# Fitting a minibinder to a charged helical face of RidA

How does a protein grip a surface where small and greasy side chains lie among long, charged ones? Covering nonpolar atoms is generally favorable, but taking water away from a charge is costly unless a partner replaces it. This is the problem posed by a largely helical site on the enamine deaminase RidA (YjgF/YER057c/UK114 family) from Betaproteobacteria.

Target sequence: MTVQFPTPEGLARGSYSHVAVVAGGRTLYVSGQVAVDASGKVVGATFAEQAEKVFDNLQAALAAGGAEFRHVVKLNTYVRDLTSAKVALLREIRARRFGGHLPASTLVGTPALVHENMMLEVEAVAVVE

Starting minibinder, 91 residues: GKRYVITPFLDAKEYKRKGYIIIIIKGKYRDDDDDDDDYYYYDYLPPMDYDEENGLAYIFYVISEDDEYDNDDNFLPFSSEDDAEDFVDNQ

Structure prediction before any mutation:
């Protein structure tokens, strides 16, 4: 198996994997995606709207490397003004987009992103055969 | 039973009540017999409340203010805002 997600003993269960083990394939390092359109304009008035756009942009970036969400092995999410509602929303978006696939994950708050209107940024590592 | 999917998500809000946080997630919903392949199913559907007049669906969670929100078991799902508030009020 090129990629495995073993279940460690003694760790709390979450909507993510604690570890991804990669034994080959082609590795994609995907730049952080933010809620911008093709012209670089920040779009989305709510956190939910921006999160949807971020994952649309992540999907496009993955596709350029020949990958889908099911190939993601690590996801890093950076959120301005992190709240429980934002965590819950991101769990729902990931459940919908990843179809039960659980990459290794980091979700943290950040005081700023490169533009004051940006509410979150998501970067990924993916592996394809 | 008839199944629905929520796409896109439009908003997520929270408020505090009696040491808990009540979370409301809103989105548009679609009938699962739609032939548009861009929509995804959950493998596990959360309880949802539907506003058919406006084409909206809502998901409700409760978490204690003291709980870690990176633990799935701490987010308790409810079918309505009234049910979430009733849970909180009876603790």
């Amino acid at each position: 198996m090129t990629v495995q997600f073993p279940t460690p003993e003694g760790l709390a269960r979450g909507s993510y994997s604690h570890v991804a083990v990669v034994a080959g394939g082609r590795t994609l390092y995907v730049s952080g995606q933010v809620a911008v359109d093709a012209s670089g304009k920040v779009v989305g008035a709510t956190f939910a709207e921006q999160a949807e756009k971020v994952f649309d942009n992540l999907q496009a970036a993955l596709a350029a490397g020949g990958a889908e969400f099911r190939h993601v092995v690590k996801l890093n999410t950076y959120v301005r003004d992190l709240t429980s509602a934002k965590v819950a929303l991101l769990r729902e978006i990931r459940a919908r987009r990843f179809g039960g696939h659980l990459p290794a994950s980091t979700l943290v708050g950040t005081p700023a992103l490169v533009h004051e209107n940006m509410m979150l940024e998501v970067e990924a590592v993916a592996v394809v055969e | 039973g008839k199944r629905y999917v929520i796409t896109p998500f439009l908003d997520a809000k929270e408020y505090k009540r009696k040491g808990y946080i009540i979370i409301i997630i809103k989105g548009k919903y679609r009938d699962d017999d739609d032939d548009d392949d861009d929509y995804y199913y959950y493998d596990y559907l959360p309880p949802m409340d539907y506003d058919e007049e406006n084409g909206l669906a809502y998901i409700f969670y409760v978490i204690s203010e003291d709980d870690e929100y990176d633990n799935d078991d701490n987010f308790l799902p409810f079918s309505s805002e009234d049910d979430a508030e009733d849970f909180v009020d009876n603790q």

All structures here are computed, and every change in binding is a prediction rather than a measurement. Each step makes one or more swaps in the template, the best binder so far, and is judged against it.

## Step 1: Y42A+D73E

Problem: Is there any binding penalty from Y42A+D73E?

Solution: None is predicted, and no bonus either, so the template stays. In the binder's loops, Tyr42 hydrogen-bonds to target Glu92 and lies against Ala95 and Arg96, while Asp73 forms a salt bridge with target Arg13. Neither replacement keeps a steady contact, which suggests that these interactions contribute little.

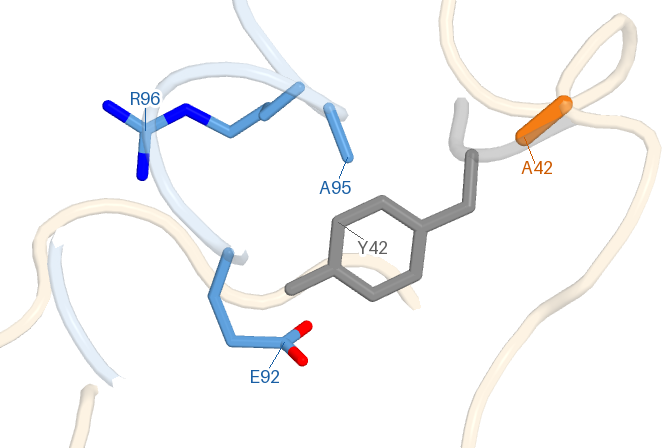
Y42A beside target Glu92, Ala95 and Arg96, with the old side chain gray, the new one orange and the target's residues blue. Only one of the repeated predictions is pictured each time, with dashes for its possible hydrogen bonds; the discussion ignores those that don't recur across predictions.

## Step 2: I21T

Problem: Should we worry that I21T might wreck binding?

Solution: Yes, binding is predicted to worsen greatly, and the swap is dropped. Ile21, on the binder's second strand, rests against target Ser84; with threonine, the binder cannot be placed reliably. Threonine is smaller and more polar, so lost nonpolar packing, against the target or within the binder, may be responsible.

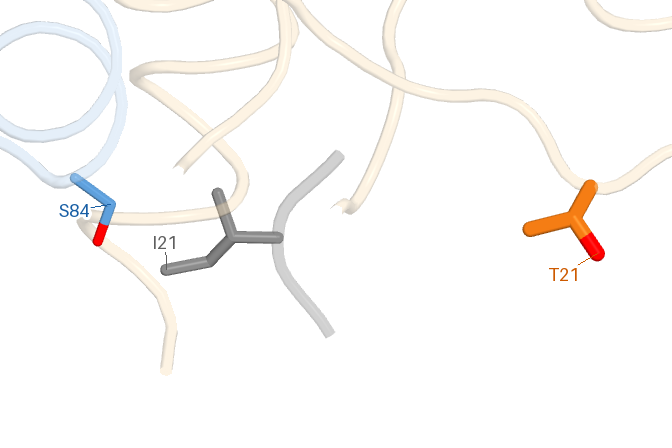
I21T near target Ser84, with the variant laid onto the template's pose.

## Step 3: D72V

Problem: True or false: D72V makes the design a weaker binder.

Solution: False; predicted binding barely shifts, and the template stands. The binder's loop residue Asp72 hydrogen-bonds to target Ser15 and pairs with the charge of Arg91. Valine touches both without those polar bonds. Perhaps the bonds only just repay the cost of stripping water from aspartate.

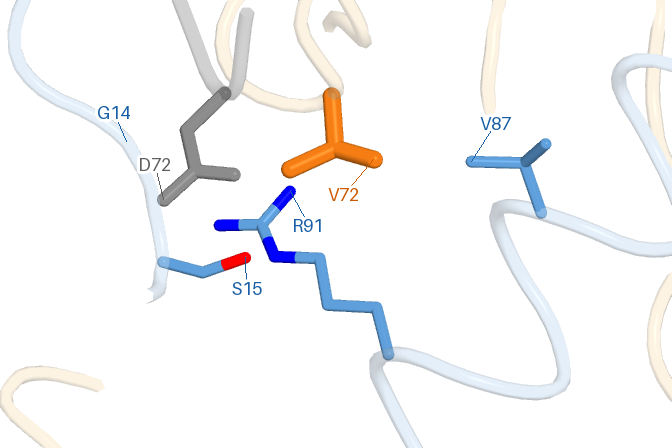
D72V among target Gly14, Ser15, Val87 and Arg91.

## Step 4: D72M

Problem: Does D72M carry a binding penalty?

Solution: Neither a penalty nor a bonus is computed, so the template keeps Asp72. Methionine leans on target Arg91, giving up the salt bridge and all contact with Ser15. Again, this loop position appears not to need a negative charge.

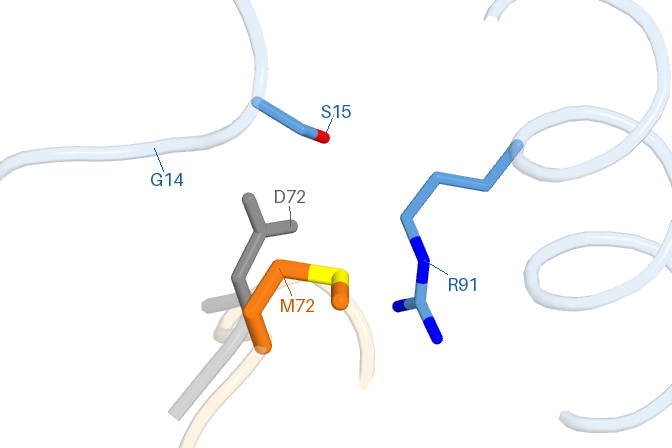
D72M with target Gly14, Ser15 and Arg91.

## Step 5: L10F+I21G+I25V

Problem: Is there reason to fear that L10F+I21G+I25V spoils binding?

Solution: Yes, predicted binding is far worse, and the template is unchanged. On the binder's first strand, Leu10 makes a backbone hydrogen bond to target Thr46. On its second, Ile21 meets target Ser84 and Ile25 covers target Ala88 and Leu89. The variant has no dependable docking arrangement. Step 2 makes the loss of Ile21 a suspect, but the swaps cannot be separated.

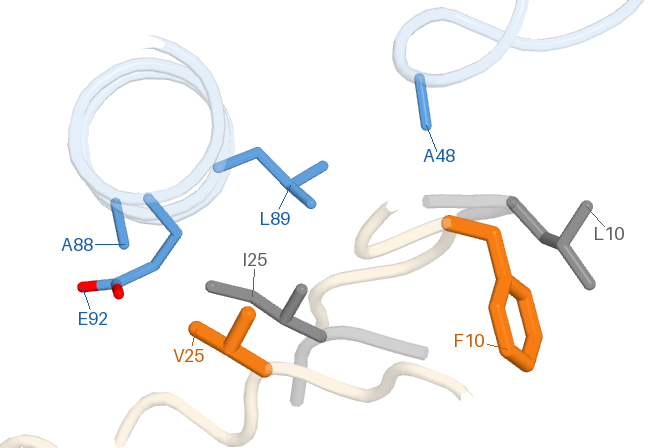
I25V and L10F with target Ala48, Ala88, Leu89 and Glu92.

## Step 6: T7I+F75H

Problem: True or false: T7I+F75H weakens binding.

Solution: True, it is predicted to become much weaker, and both swaps are discarded. The binder's first-strand Thr7 lies against target Arg96, and its loop residue Phe75 against target Ala88 and Arg91. How the variant sits is uncertain. Histidine may cover alanine and arginine's hydrocarbon stem less well than phenylalanine does, though T7I could also be responsible.

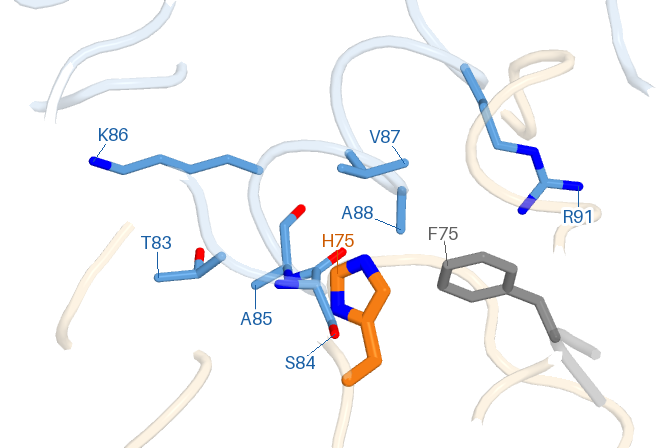
F75H laid onto the template's pose, with target Thr83 through Ala88 and Arg91.

## Step 7: Y42E

Problem: Any cost to binding from Y42E?

Solution: No cost is predicted, nor any gain, and the template holds. Glutamate in this binder loop loses tyrosine's contacts with target Glu92, Ala95 and Arg96 and finds no lasting substitutes. As in step 1, the ring seems dispensable.

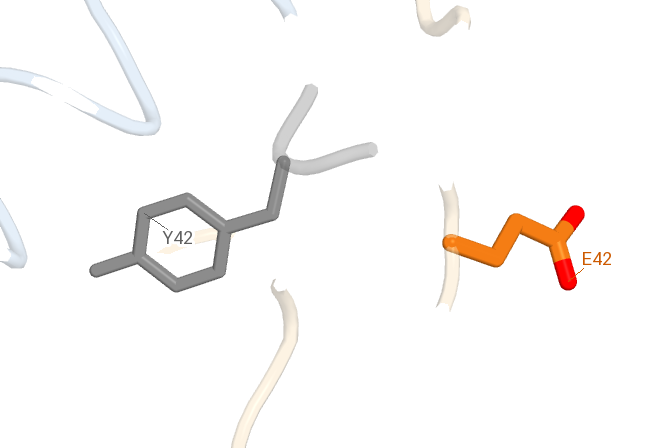
Y42E, with the old binder laid onto the new pose and no target residue close enough to draw.

## Step 8: D11Y+I25V+Y61W

Problem: Should we be concerned that D11Y+I25V+Y61W might damage binding?

Solution: Yes, a large loss is predicted, and nothing is kept. The binder's first-strand Asp11 only grazes target Thr46 and Ala48, while its Ile25 covers target Ala88 and Leu89. Tyr61, on its fourth strand, touches target Ala88 and hydrogen-bonds to Glu92. No convincing complex emerges for the variant. Tryptophan is bulkier than tyrosine and lacks its hydroxyl, and valine shortens a packing side chain, but no swap can be singled out.

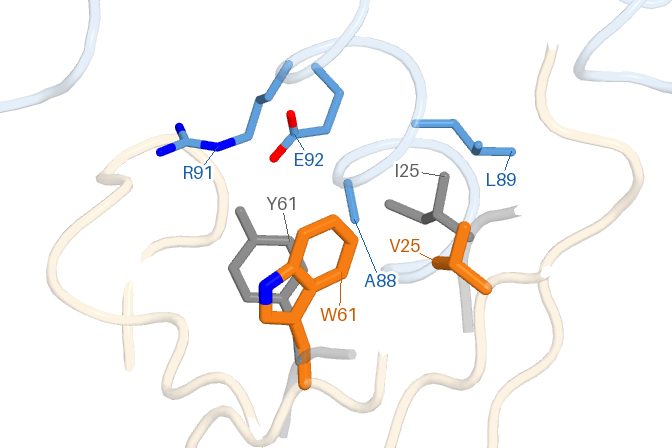
Y61W and I25V with target Ala88, Leu89, Arg91 and Glu92.

## Step 9: P8R

Problem: True or false: P8R loosens the binder's hold on RidA.

Solution: False, the predicted hold is stronger, and this becomes the template. Pro8, on the binder's first strand, rests on target Glu52. Arginine keeps that contact and reaches target Asp56 to form a salt bridge, which plausibly outweighs repulsion from nearby target Arg97.

Neighbors adjust too. At target Arg96, binder Ile6 trades a backbone hydrogen bond for packing while Thr7 does the reverse, and binder Ala12 leaves target Ala85. Removing proline's constraint on the strand may therefore contribute.

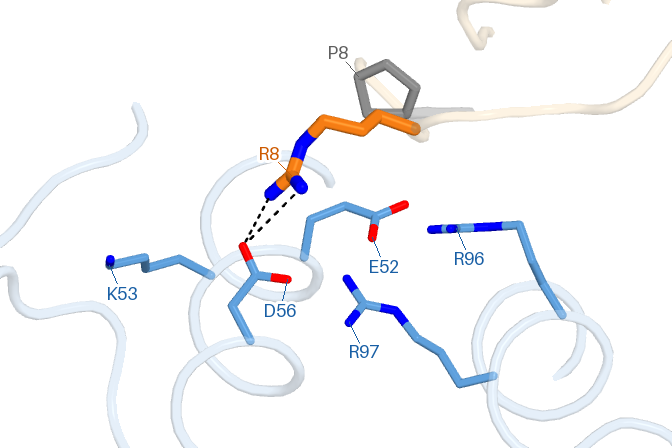
P8R with target Glu52, Lys53, Asp56, Arg96 and Arg97.

## Step 10: I6E+A12L+Y61D

Problem: Does binding pay a price for I6E+A12L+Y61D?

Solution: Yes, a heavy one is predicted, so the template stays. The binder's first-strand Ile6 and Ala12 touch target Arg96 and Leu89 respectively, and its Tyr61 hydrogen-bonds to target Glu92. The variant's placement is unresolved. Aspartate could repel Glu92, or leucine could crowd a space that suits alanine; neither idea is tested alone.

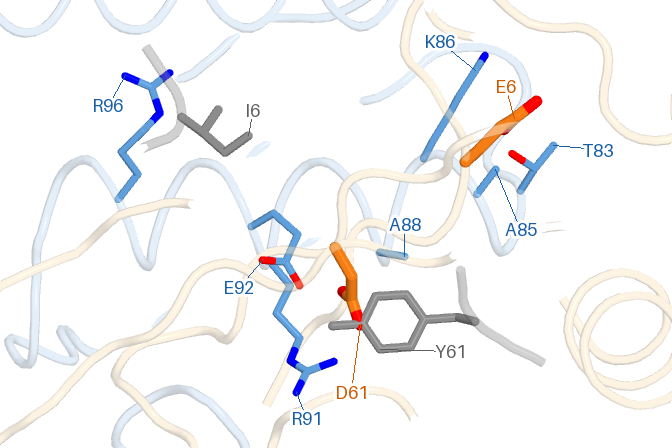
Y61D and I6E laid onto the template's pose, near target residues including Ala88, Arg91, Glu92 and Arg96.

## Step 11: I25L+D72P

Problem: Need we worry about binding after I25L+D72P?

Solution: No, binding is expected to improve, and both swaps enter the template. On the binder's second strand, Leu25 covers target Ala88 and Leu89 as isoleucine did. In the loop, Pro72 stays against target Arg91 but loses aspartate's salt bridge and its contacts with Gly14 and Ser15. Binder Ile6 also stops packing against target Arg96. The contacts do not explain the gain; leucine might fit better, or proline might steady the loop.

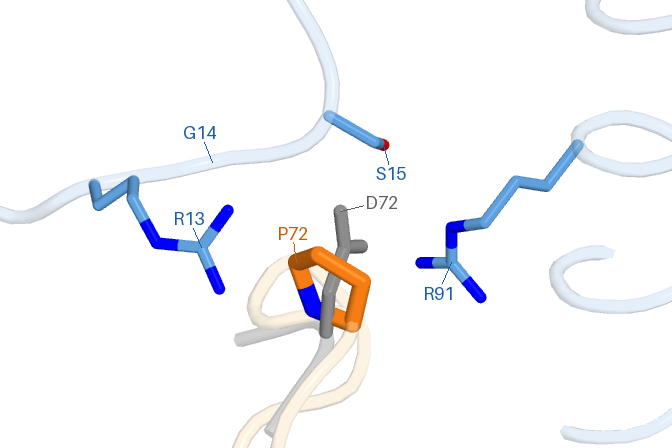
D72P with target Arg13, Gly14, Ser15 and Arg91.

## Step 12: Y44A+Y69P

Problem: True or false: Y44A+Y69P gives a weaker binder.

Solution: False; modelled binding hardly moves, and the pair is not adopted. Binder loop position 44 has no stable target contact before or after. At loop position 69, proline retains the backbone hydrogen bond to target Arg91 but sheds tyrosine's packing against Thr83, Ser84 and Val87, which apparently matters little.

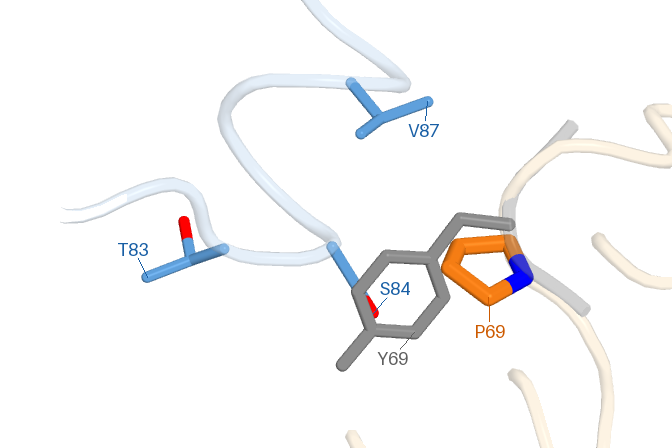
Y69P beside target Thr83, Ser84 and Val87.

## Step 13: Y50I+E68N+Y69P

Problem: Any binding penalty from Y50I+E68N+Y69P?

Solution: None; the prediction is a bonus, and all three join the template. Binder positions 50, on the third strand, and 68, in a loop, make no persistent target contact in either form. Pro69 again keeps just the backbone bond to target Arg91, but now binder Asp70 hydrogen-bonds to and nestles against target Tyr16. A reshaped loop may explain the gain. Since Y69P brought none alongside Y44A, credit stays with the combination.

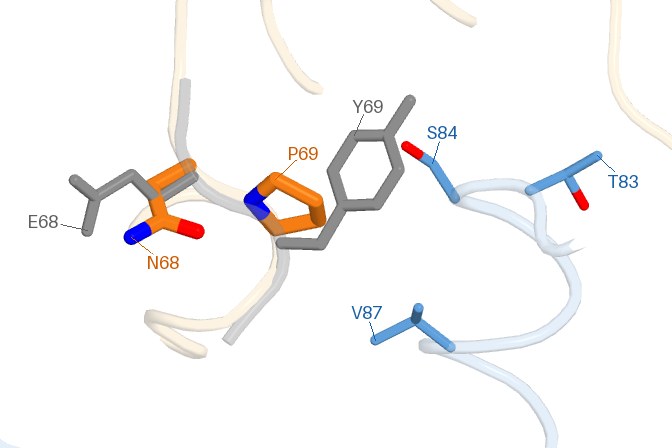
Y69P and E68N with target Thr83, Ser84 and Val87.

## Step 14: F9L+Y42L+P72M

Problem: Should we fear for binding with F9L+Y42L+P72M?

Solution: Yes, binding is predicted to worsen, and the swaps are set aside. On the binder's first strand, Leu9 preserves phenylalanine's backbone bond to target Glu52 and its contacts with Leu89, Glu92 and Ile93. In the loops, position 42 is disengaged either way, while Met72 keeps target Arg91 but loses proline's contact with Gly14. Leucine may fill the space less fully, or methionine may loosen the loop.

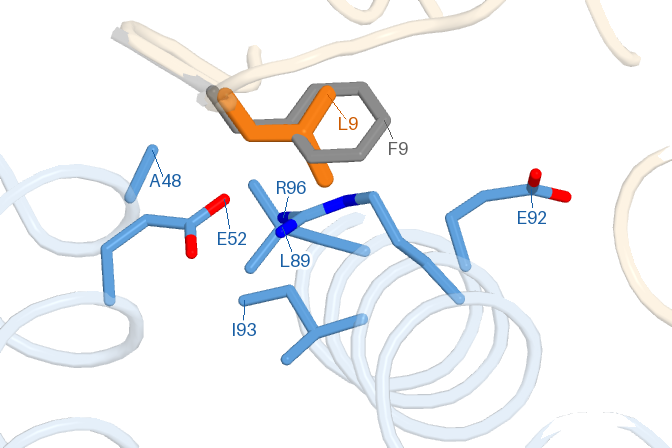
F9L with target Ala48, Glu52, Leu89, Glu92, Ile93 and Arg96.

## Step 15: K13T

Problem: True or false: K13T reduces binding.

Solution: False; computed binding is about the same, and the template keeps lysine. Either side chain at this first-strand position merely brushes target Ala85, so there is probably little to gain or lose.

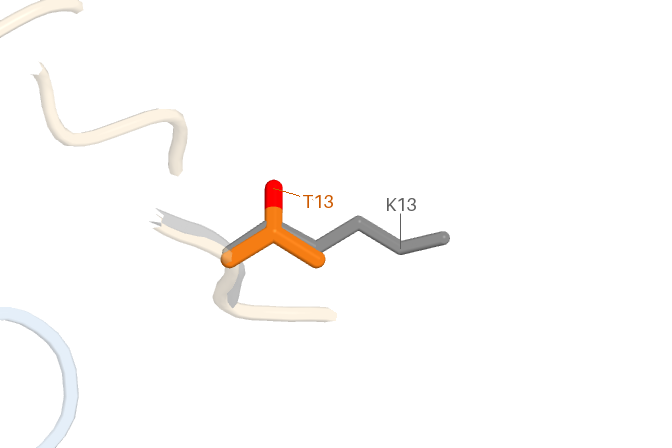
K13T, with no target residue near enough to draw.

## Step 16: I23E

Problem: Does I23E bring a binding penalty?

Solution: Yes, a penalty is predicted, so isoleucine stays. Ile23, on the binder's second strand, covers target Ser84, Ala85 and Ala88. Glutamate adds hydrogen bonds to Ser84 and the backbone of Ala85 but loses Ala88, while binder Pro69 picks up target Val87. The new bonds probably fail to repay the lost nonpolar cover and the partial burial of a charge.

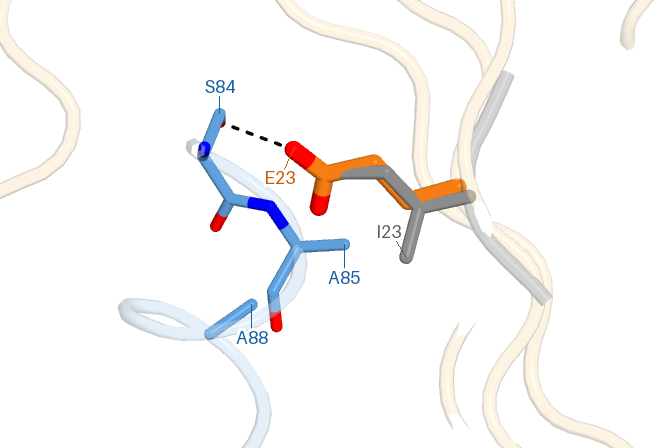
I23E against target Ser84, Ala85 and Ala88.

## Step 17: Y41R

Problem: Should we worry that Y41R might undo binding?

Solution: No, it is predicted to leave binding about where it was, and the template remains. The binder's loop residue Tyr41 only skims target Gly99 and Gly100, and arginine settles on no partner. The position seems peripheral.

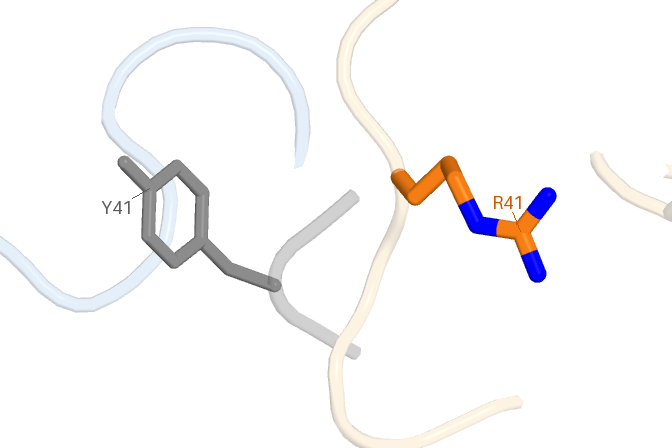
Y41R, with the old binder laid onto the new pose and no target residue within drawing range.

## The resulting design

The best design is the template from step 13, carrying P8R+I25L+Y50I+E68N+Y69P+D72P. It is predicted to bind far better than the start, and its interface is modelled with confidence.

Final sequence: GKRYVITRFLDAKEYKRKGYIIIILKGKYRDDDDDDDDYYYYDYLPPMDIDEENGLAYIFYVISEDDNPDNPDNFLPFSSEDDAEDFVDNQ

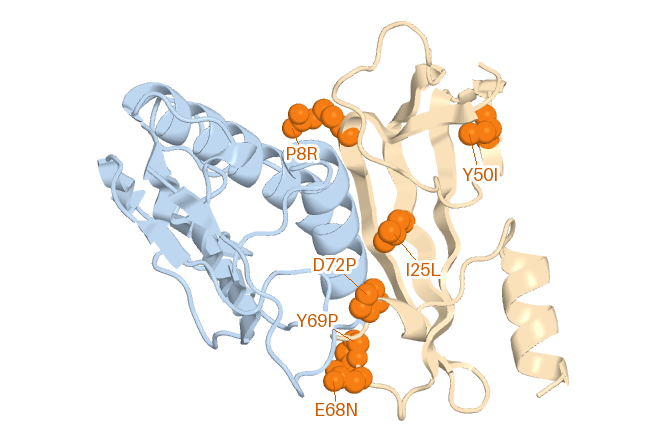
The whole final complex, with the target pale blue, the binder pale orange and side chains that differ from the start as orange spheres.

## What this target wants

The predictions favor nonpolar cover over target Ala85, Ala88, Leu89 and Ile93, supplied by binder Phe9, Ala12, Ile23, Leu25 and Phe75. They also favor isoleucine at binder position 21, although it makes no steady contact in the final complex.

Polar partners surround this patch. Binder Arg8 pairs with target Asp56, and P8R is the only swap predicted to help when tried alone. Binder Tyr61 hydrogen-bonds to target Glu92, binder Glu14 to the backbone of target Ser84 and Ala85, and the first strand's backbone to target Thr46, Glu52 and Arg96. The favored binder loop has Pro69 and Pro72 beside target Arg91 and Asp70 against target Tyr16, though each proline arrived with other swaps.

The predictions argue against threonine at binder position 21 and glutamate at 23, even when new hydrogen bonds appear. Replacing the binder's Phe9, Tyr61 or Phe75, or shrinking residue 25 to valine, looks risky, on evidence from combined swaps only. Binder positions 13, 41, 42, 44 and 73 tolerate the replacements tried, with little predicted effect on binding.